User: What chemical problem does this site on bacterial large ribosomal subunit protein bL21 pose for a minibinder?

Target: MSENQQAIIRTGGRQFRVSTGSVLRVEKLPVEAGATVNFDVLLVGQGDTVKIGKPLVDGAKVEAKVVSHGRGPKLIVYKFRKRTNYRKKQGHRQAYTEVKITSITG

Starting binder: MPRMSLWAEIADTYVRIVPEPMAEARGRGGLGEEELEEAAIRTTLRRLVVAHEEIKERRRRAQ

Modelled complex:
């Protein structure tokens, strides 16, 4: 029972240092709120125990529950001129999935 | 100051190292984002294995 383990995971082109109970926003995942997801584990450990991935740590699992989906706030950038002829703005707010880490096994 | 655990020191080292390879890959251009991330992660982990051994040796001598 590894109740205080931490990990560094990768998802959506980013790496995050997490522990059980961490809530984080990751790049949008194609799963519904309430679903359980797993992340690739690059490092896992606690105290004097460390496992380093090659690139992933064999036997390690980080499980999370999807809390919600959203987009970053609509930032109204300044009124000075933006040089764009393109009207498609919805991609400028990064879609994200909020997850809560429920277990780390390593 | 409180003594950091081995995990904390290794995790901090990873976080410190990873931005440099990622920034280099993105600055070069011409590669796909996933390929750039993979290469940067591999480089970071290779460096971390070396740092891990050095940190363990330093801690062993300090005991």
């Amino acid at each position: 029972m590894s109740e205080n383990q931490q990990a560094i995971i990768r998802t959506g082109g980013r790496q995050f240092r997490v522990s059980t109970g961490s809530v984080l926003r990751v790049e949008k995942l194609p799963v519904e709120a309430g679903a359980t997801v797993n992340f690739d584990v690059l490092l896992v450990g606690q105290g004097d125990t460390v496992k380093i991935g090659k690139p992933l740590v064999d036997g390690a699992k980080v499980e999370a529950k999807v809390v919600s989906h959203g987009r970053g706030p609509k930032l109204i950038v300044y009124k000075f001129r933006k040089r764009t002829n393109y009207r498609k703005k919805q991609g400028h707010r990064q879609a994200y999935t909020e997850v809560k880490i429920t277990s780390i096994t390593g | 100051m409180p003594r950091m655990s081995l995990w904390a020191e290794i995790a901090d080292t990873y976080v410190r190292i990873v931005p440099e390879p990622m920034a280099e890959a993105r600055g070069r251009g011409g590669l796909g984002e996933e390929e750039l991330e993979e290469a940067a992660i591999r480089t970071t982990l290779r460096r971390l294995v070396v740092a891990h051994e050095e940190i363990k040796e330093r801690r062993r001598r300090a005991q």

Reply: The target's strands expose hydrophobic I8, L43, V50 and I52 beside polar Q6 and Q15 and charged R10 and R17. The binder's two helices must cover the greasy surface while leaving those polar groups with partners or access to water. All structures and binding effects here are computed, not measured, and may be mistaken.

User: Take V15M/R26K/L45F. Binder V15 has no steady contact, R26 grazes target G13, and L45 rests on target P55.

Reply: This variant underperforms in silico, so the start remains the incumbent, the best design so far. M15 reaches target I8, K26 makes no lasting contact, and F45 shifts to target G53 and K54. Binder E38 loses its salt bridge to target R10, which may contribute, but no replacement is isolated.

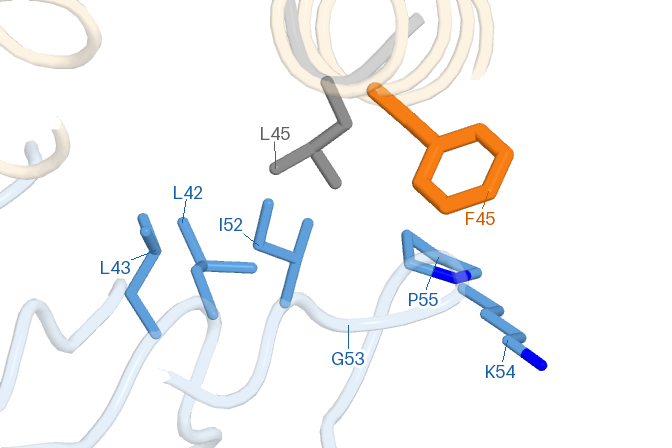
L45F is shown near target G53, K54 and P55, with the old side chain gray, the new one orange and target residues blue. Throughout, dashed lines are the polar contacts of just the one model drawn; the text follows the consensus of the predictions, so the two can differ.

User: What about S5N/A8Y/I41E? Binder S5 touches target G47, A8 brushes target R17, and I41 lies against target R10, Q15 and L42.

Reply: It is predicted to bind far worse, with no reliable bound arrangement. Burying a carboxylate against target L42 could be costly, though the other replacements may matter too.

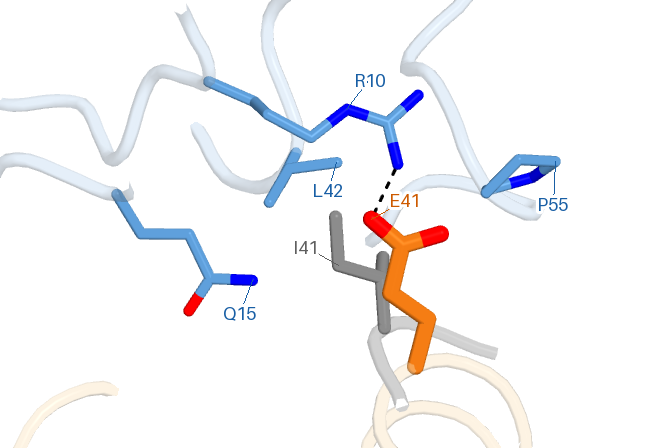
I41E is shown with target R10, Q15 and L42.

User: And W7Q/R26S/L45T? Besides the positions already seen, this changes binder W7, which spans target Q6, A7, L43 through Q46 and V50, and hydrogen-bonds to Q6.

Reply: It is a much poorer predicted binder and cannot be placed with confidence. Glutamine probably cannot cover the surface that the broad indole does, but its effect is mixed with the others.

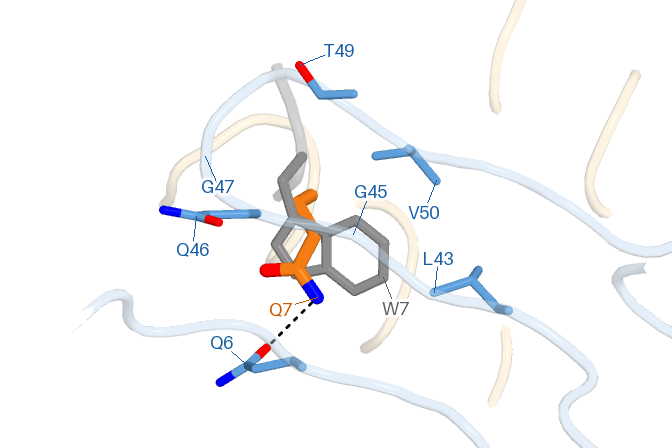
W7Q is shown with target Q6, L43, G45 and V50.

User: Consider I10F/V15F/V18Y, all in the first helix. Binder I10 touches target V50, V15 lacks a steady partner, and V18 just reaches target Q15.

Reply: This is predicted to boost binding greatly and becomes the incumbent. F10 meets target V50 and I52, F15 covers target I8, Q15 and F16, and Y18 lies on target Q15. Larger side chains plausibly fill gaps between helix and strands, although the credit belongs to the set.

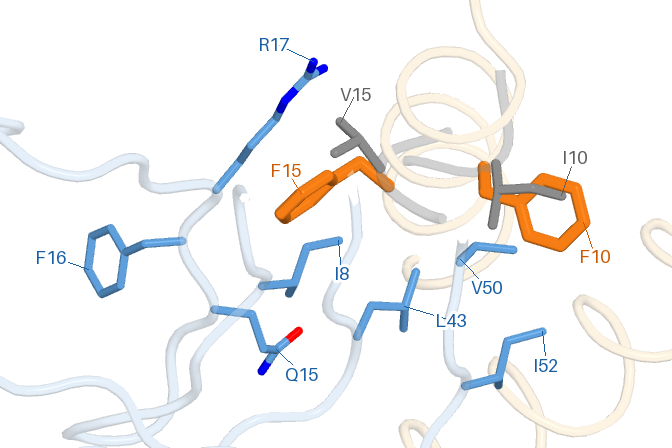
I10F and V15F are shown with target I8, Q15, F16, V50 and I52.

User: What does F10V do to that ring's place on target V50 and I52?

Reply: The variant outperforms the incumbent in silico and is carried forward. V10 keeps only target V50, while binder F15 gains target R17, and binder E37 and I41 engage target R10 through a salt bridge and packing, respectively. A smaller residue may let both helices settle better.

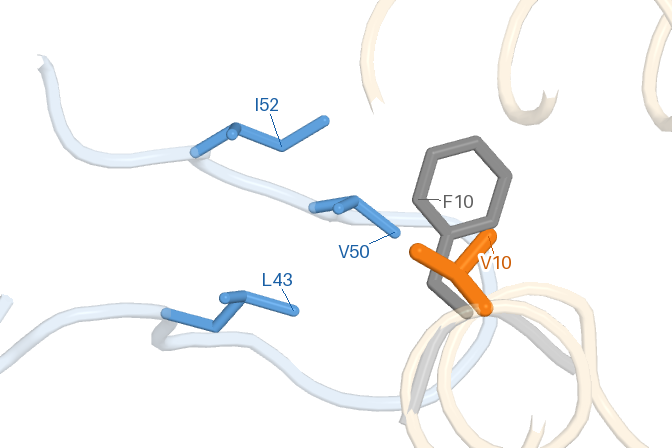
F10V is shown with target L43, V50 and I52.

User: How about W7Q/D12W/F15I? Binder W7 covers the patch around target G45, D12 pairs with target R17, and F15 spans target I8 and Q15 through R17.

Reply: It is computed to be strongly unfavorable, and no dependable pose emerges. Removing two aromatic contacts and a salt bridge together probably takes away too much support.

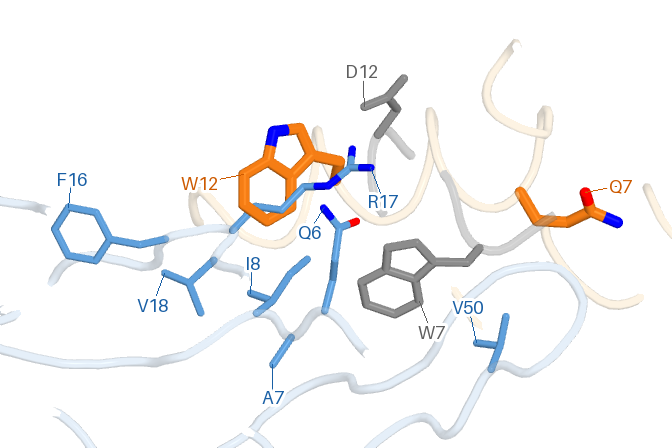
W7Q and D12W are overlaid on the incumbent's pose near target Q6, R17 and V50.

User: And I17L? Binder I17, in the first helix, has no steady target contact.

Reply: It is predicted to bind far worse. L17 also lacks a steady partner, but the interface shifts: despite some new contacts, binder W7 loses its hydrogen bond to target Q6, V10 leaves target V50, and Y14 leaves target I8. Altered packing within the binder might be responsible, though the contacts give no direct explanation.

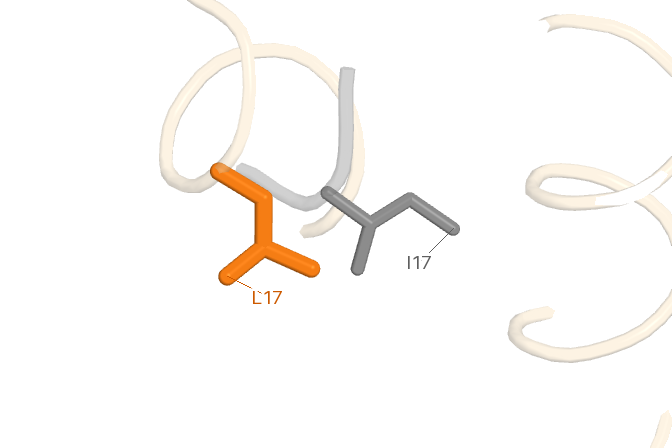
I17L is shown with no target residue close enough to draw.

User: What happens with Y18R, where the tyrosine lies on target Q15?

Reply: Predicted binding is about the same, so Y18 stays. R18 hydrogen-bonds to target Q15, perhaps trading packing for a polar interaction of similar worth.

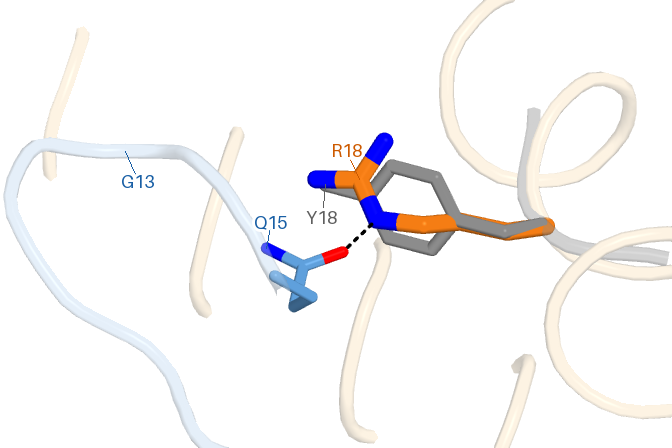
Y18R is shown with target G13 and Q15.

User: Take T43E. Binder T43 sits in the second helix without a regular target partner.

Reply: It is a better predicted binder and becomes the incumbent. E43 has no steady target contact either, so contacts do not explain the gain. Glutamate generally suits a helix better than threonine, which is one possible reason.

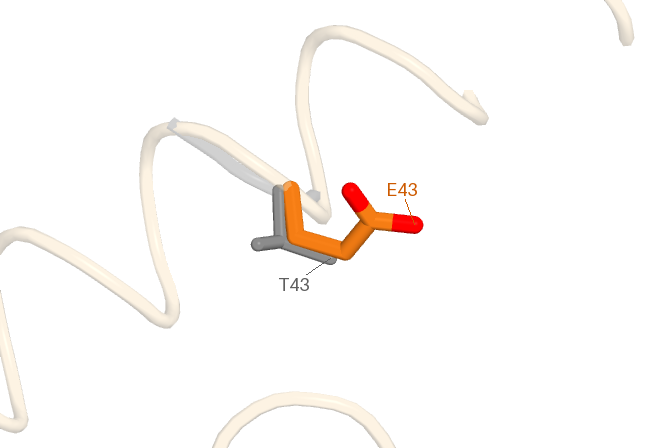
T43E is shown with no target residue nearby.

User: What about L6Y/F15I/L45I? Binder L6 touches target D48 and V50, F15 covers the area around target I8, and L45 meets target I52 and P55.

Reply: It underperforms by a wide margin in silico, with no trustworthy placement. Isoleucine branches near the backbone and may fit these helical positions poorly, or the tyrosine may crowd its neighbors.

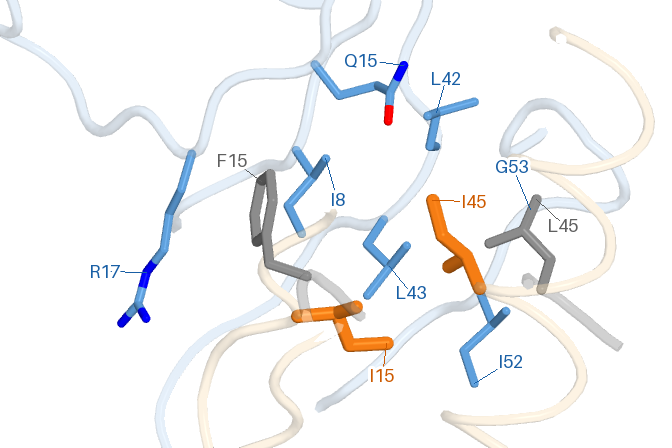
F15I and L45I are overlaid on the incumbent's pose near target I8, Q15, R17 and I52.

User: And A11I, where the binder's alanine sits against target R17?

Reply: This is predicted to diminish binding. I11 touches target I8 as well as R17, but binder F15 loses target F16. The added bulk may displace the neighboring ring, so an extra contact need not help.

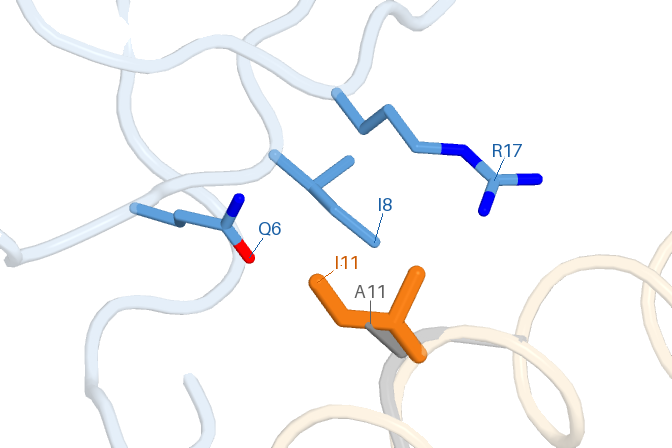
A11I is shown with target Q6, I8 and R17.

User: How does Y18L fare, given that tyrosine's contact with target Q15?

Reply: It is computed to be roughly neutral and is not kept. L18 only grazes target Q15, and binder E37 loses its salt bridge to target R10. The ring at this position appears dispensable.

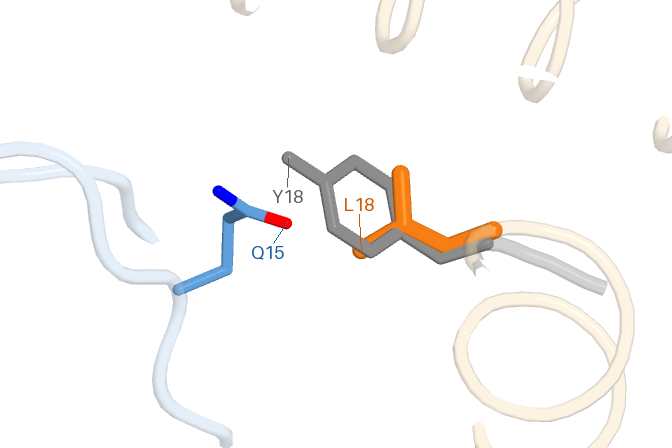
Y18L is shown with target Q15.

User: Consider D12P/Y18I/L48K. Binder D12 pairs with target R17, Y18 meets target Q15, and L48 nestles against target L43 and I52.

Reply: It is a far poorer predicted binder, lacking a credible pose. Proline could disrupt the first helix, and lysine would bring charge onto a hydrophobic patch; either might account for this.

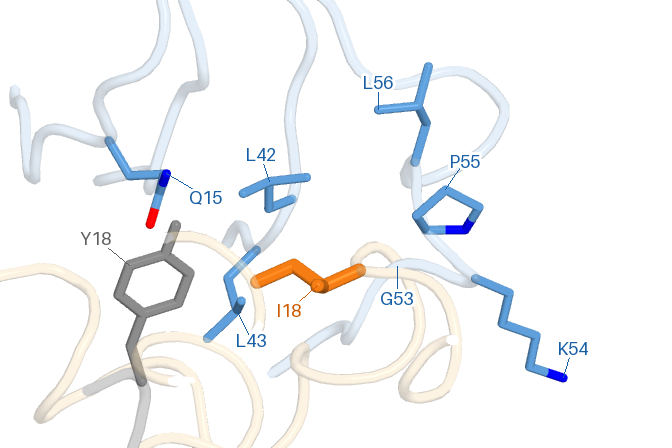
Y18I is overlaid on the incumbent's pose, with target Q15, L42 and L43 among the residues drawn.

User: What about W7Y/E37W/H52V? Binder W7 hydrogen-bonds to target Q6 within its patch, E37 engages target R10, G13 and Q15, and H52 touches target V50 and I52.

Reply: It performs about equally in silico, leaving the incumbent in place. Y7 retains most of the patch and hydrogen-bonds to the backbone of target A7. W37 lies on target G12 and G13 without the salt bridge, and V52 keeps target I52. Another aromatic ring seems able to stand in for the indole.

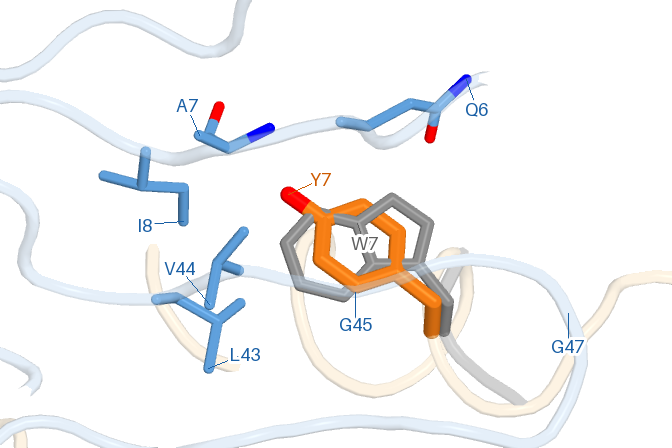
W7Y is shown with target Q6, A7, L43 and G45.

User: And H52I alone, replacing the binder histidine on target V50 and I52?

Reply: Predicted binding hardly changes, so H52 stays. The new isoleucine touches only target I52, while binder E37 and I41 lose their salt bridge and packing with target R10. This position apparently has no special need for histidine.

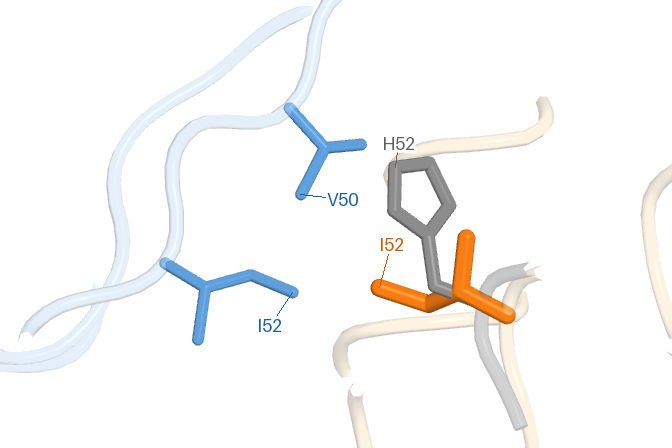
H52I is shown with target V50 and I52.

User: Take W7F/G27A/H52Y. Binder W7 covers its patch beside target Q6, G27 has no steady contact, and H52 meets target V50 and I52.

Reply: It is predicted to bind about as well and is not adopted. F7 keeps most of the packing without the hydrogen bond to target Q6, A27 finds no partner, and Y52 keeps both neighbors. Similar coverage probably explains the similar result.

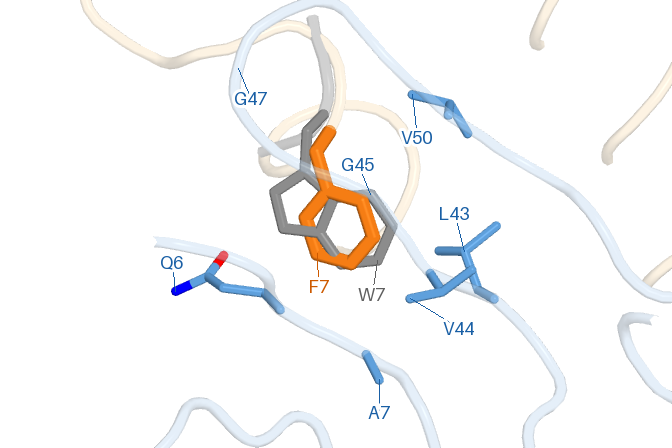
W7F is shown with target Q6, A7, V44 and V50.

User: What does W7F do by itself to that patch and the hydrogen bond to target Q6?

Reply: It is computed to be about neutral, and W7 remains. F7 covers the same target residues and preserves the backbone hydrogen bond to target G47. The bond to target Q6 disappears, suggesting that a flat ring matters more than the indole's donor.

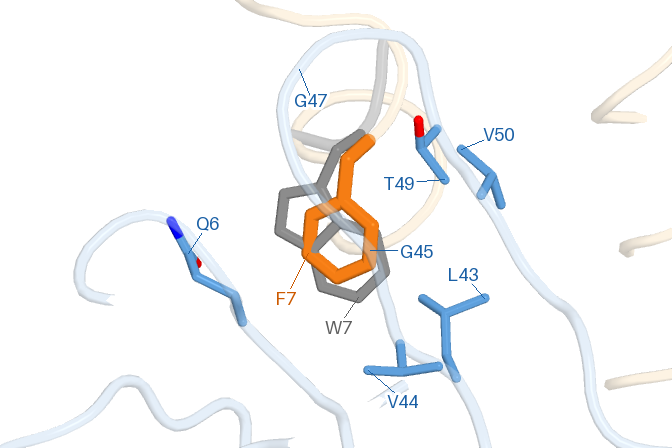
W7F is shown with target Q6, L43, G47 and V50.

User: How about W7H/D12N/L48V? Binder W7 fills that same patch, D12 forms the salt bridge with target R17, and L48 touches target L43 and I52.

Reply: It roughly ties in silico, so the incumbent holds. H7 covers less surface but hydrogen-bonds to target Q6 and G47, N12 hydrogen-bonds to target R17, and V48 retains target I52. Polar contacts may offset the reduced packing.

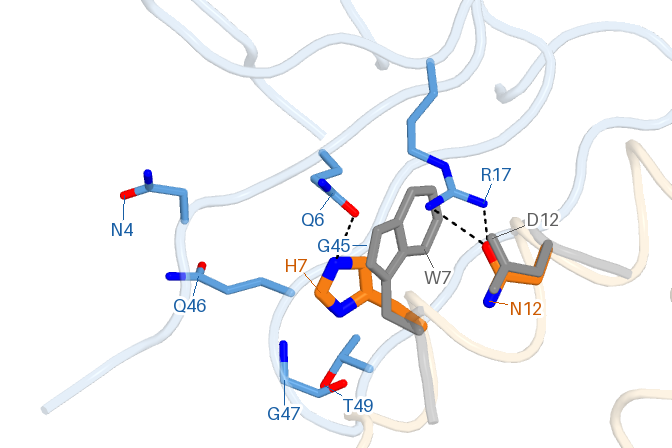
W7H and D12N are shown with target Q6, R17 and G47.

User: Which design is best overall?

Reply: The incumbent carrying I10V/V15F/V18Y/T43E is predicted to bind far better than the start, with a confidently modelled interface.

Its sequence is: MPRMSLWAEVADTYFRIYPEPMAEARGRGGLGEEELEEAAIRETLRRLVVAHEEIKERRRRAQ

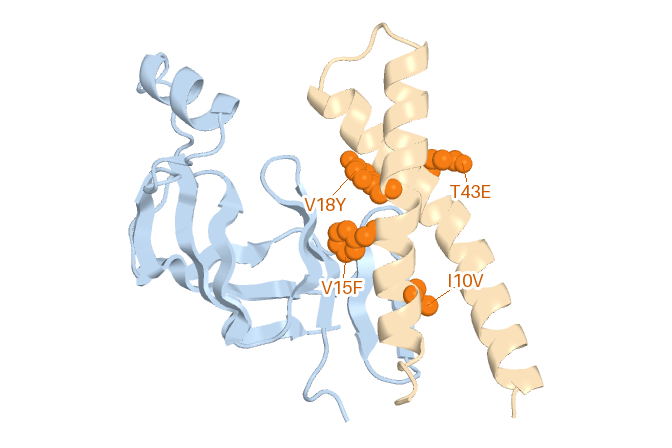
The final complex shows the target in pale blue and the binder in pale orange, with side chains that differ from the start as orange spheres.

User: What does this target want from a binder?

Reply: The predictions favor a ring at binder position 7, over target Q6 and G45, with backbone hydrogen bonds from binder positions 6 and 7 to target G47. Tryptophan and phenylalanine serve alike, and tyrosine and histidine are tolerated in combinations. They also favor binder F15 beside Y14 over target I8 and Q15, although F15 is never changed alone. Between these rings, compact residues do better: valine over phenylalanine at binder position 10, and alanine over isoleucine at 11.

On the second helix, the favored design keeps hydrophobic I41, L45 and L48 against target L42, L43, I52 and P55, and has glutamate at binder position 43, outside the interface. Binder positions 18 and 52 accept varied side chains, and the salt bridges to target R10 and R17 appear replaceable.

The predictions argue against I17L, conservative as it looks. Less certainly, since these replacements come in groups, they disfavor glutamine at binder position 7, isoleucine at 15, proline within the first helix, and charge at 41 or 48.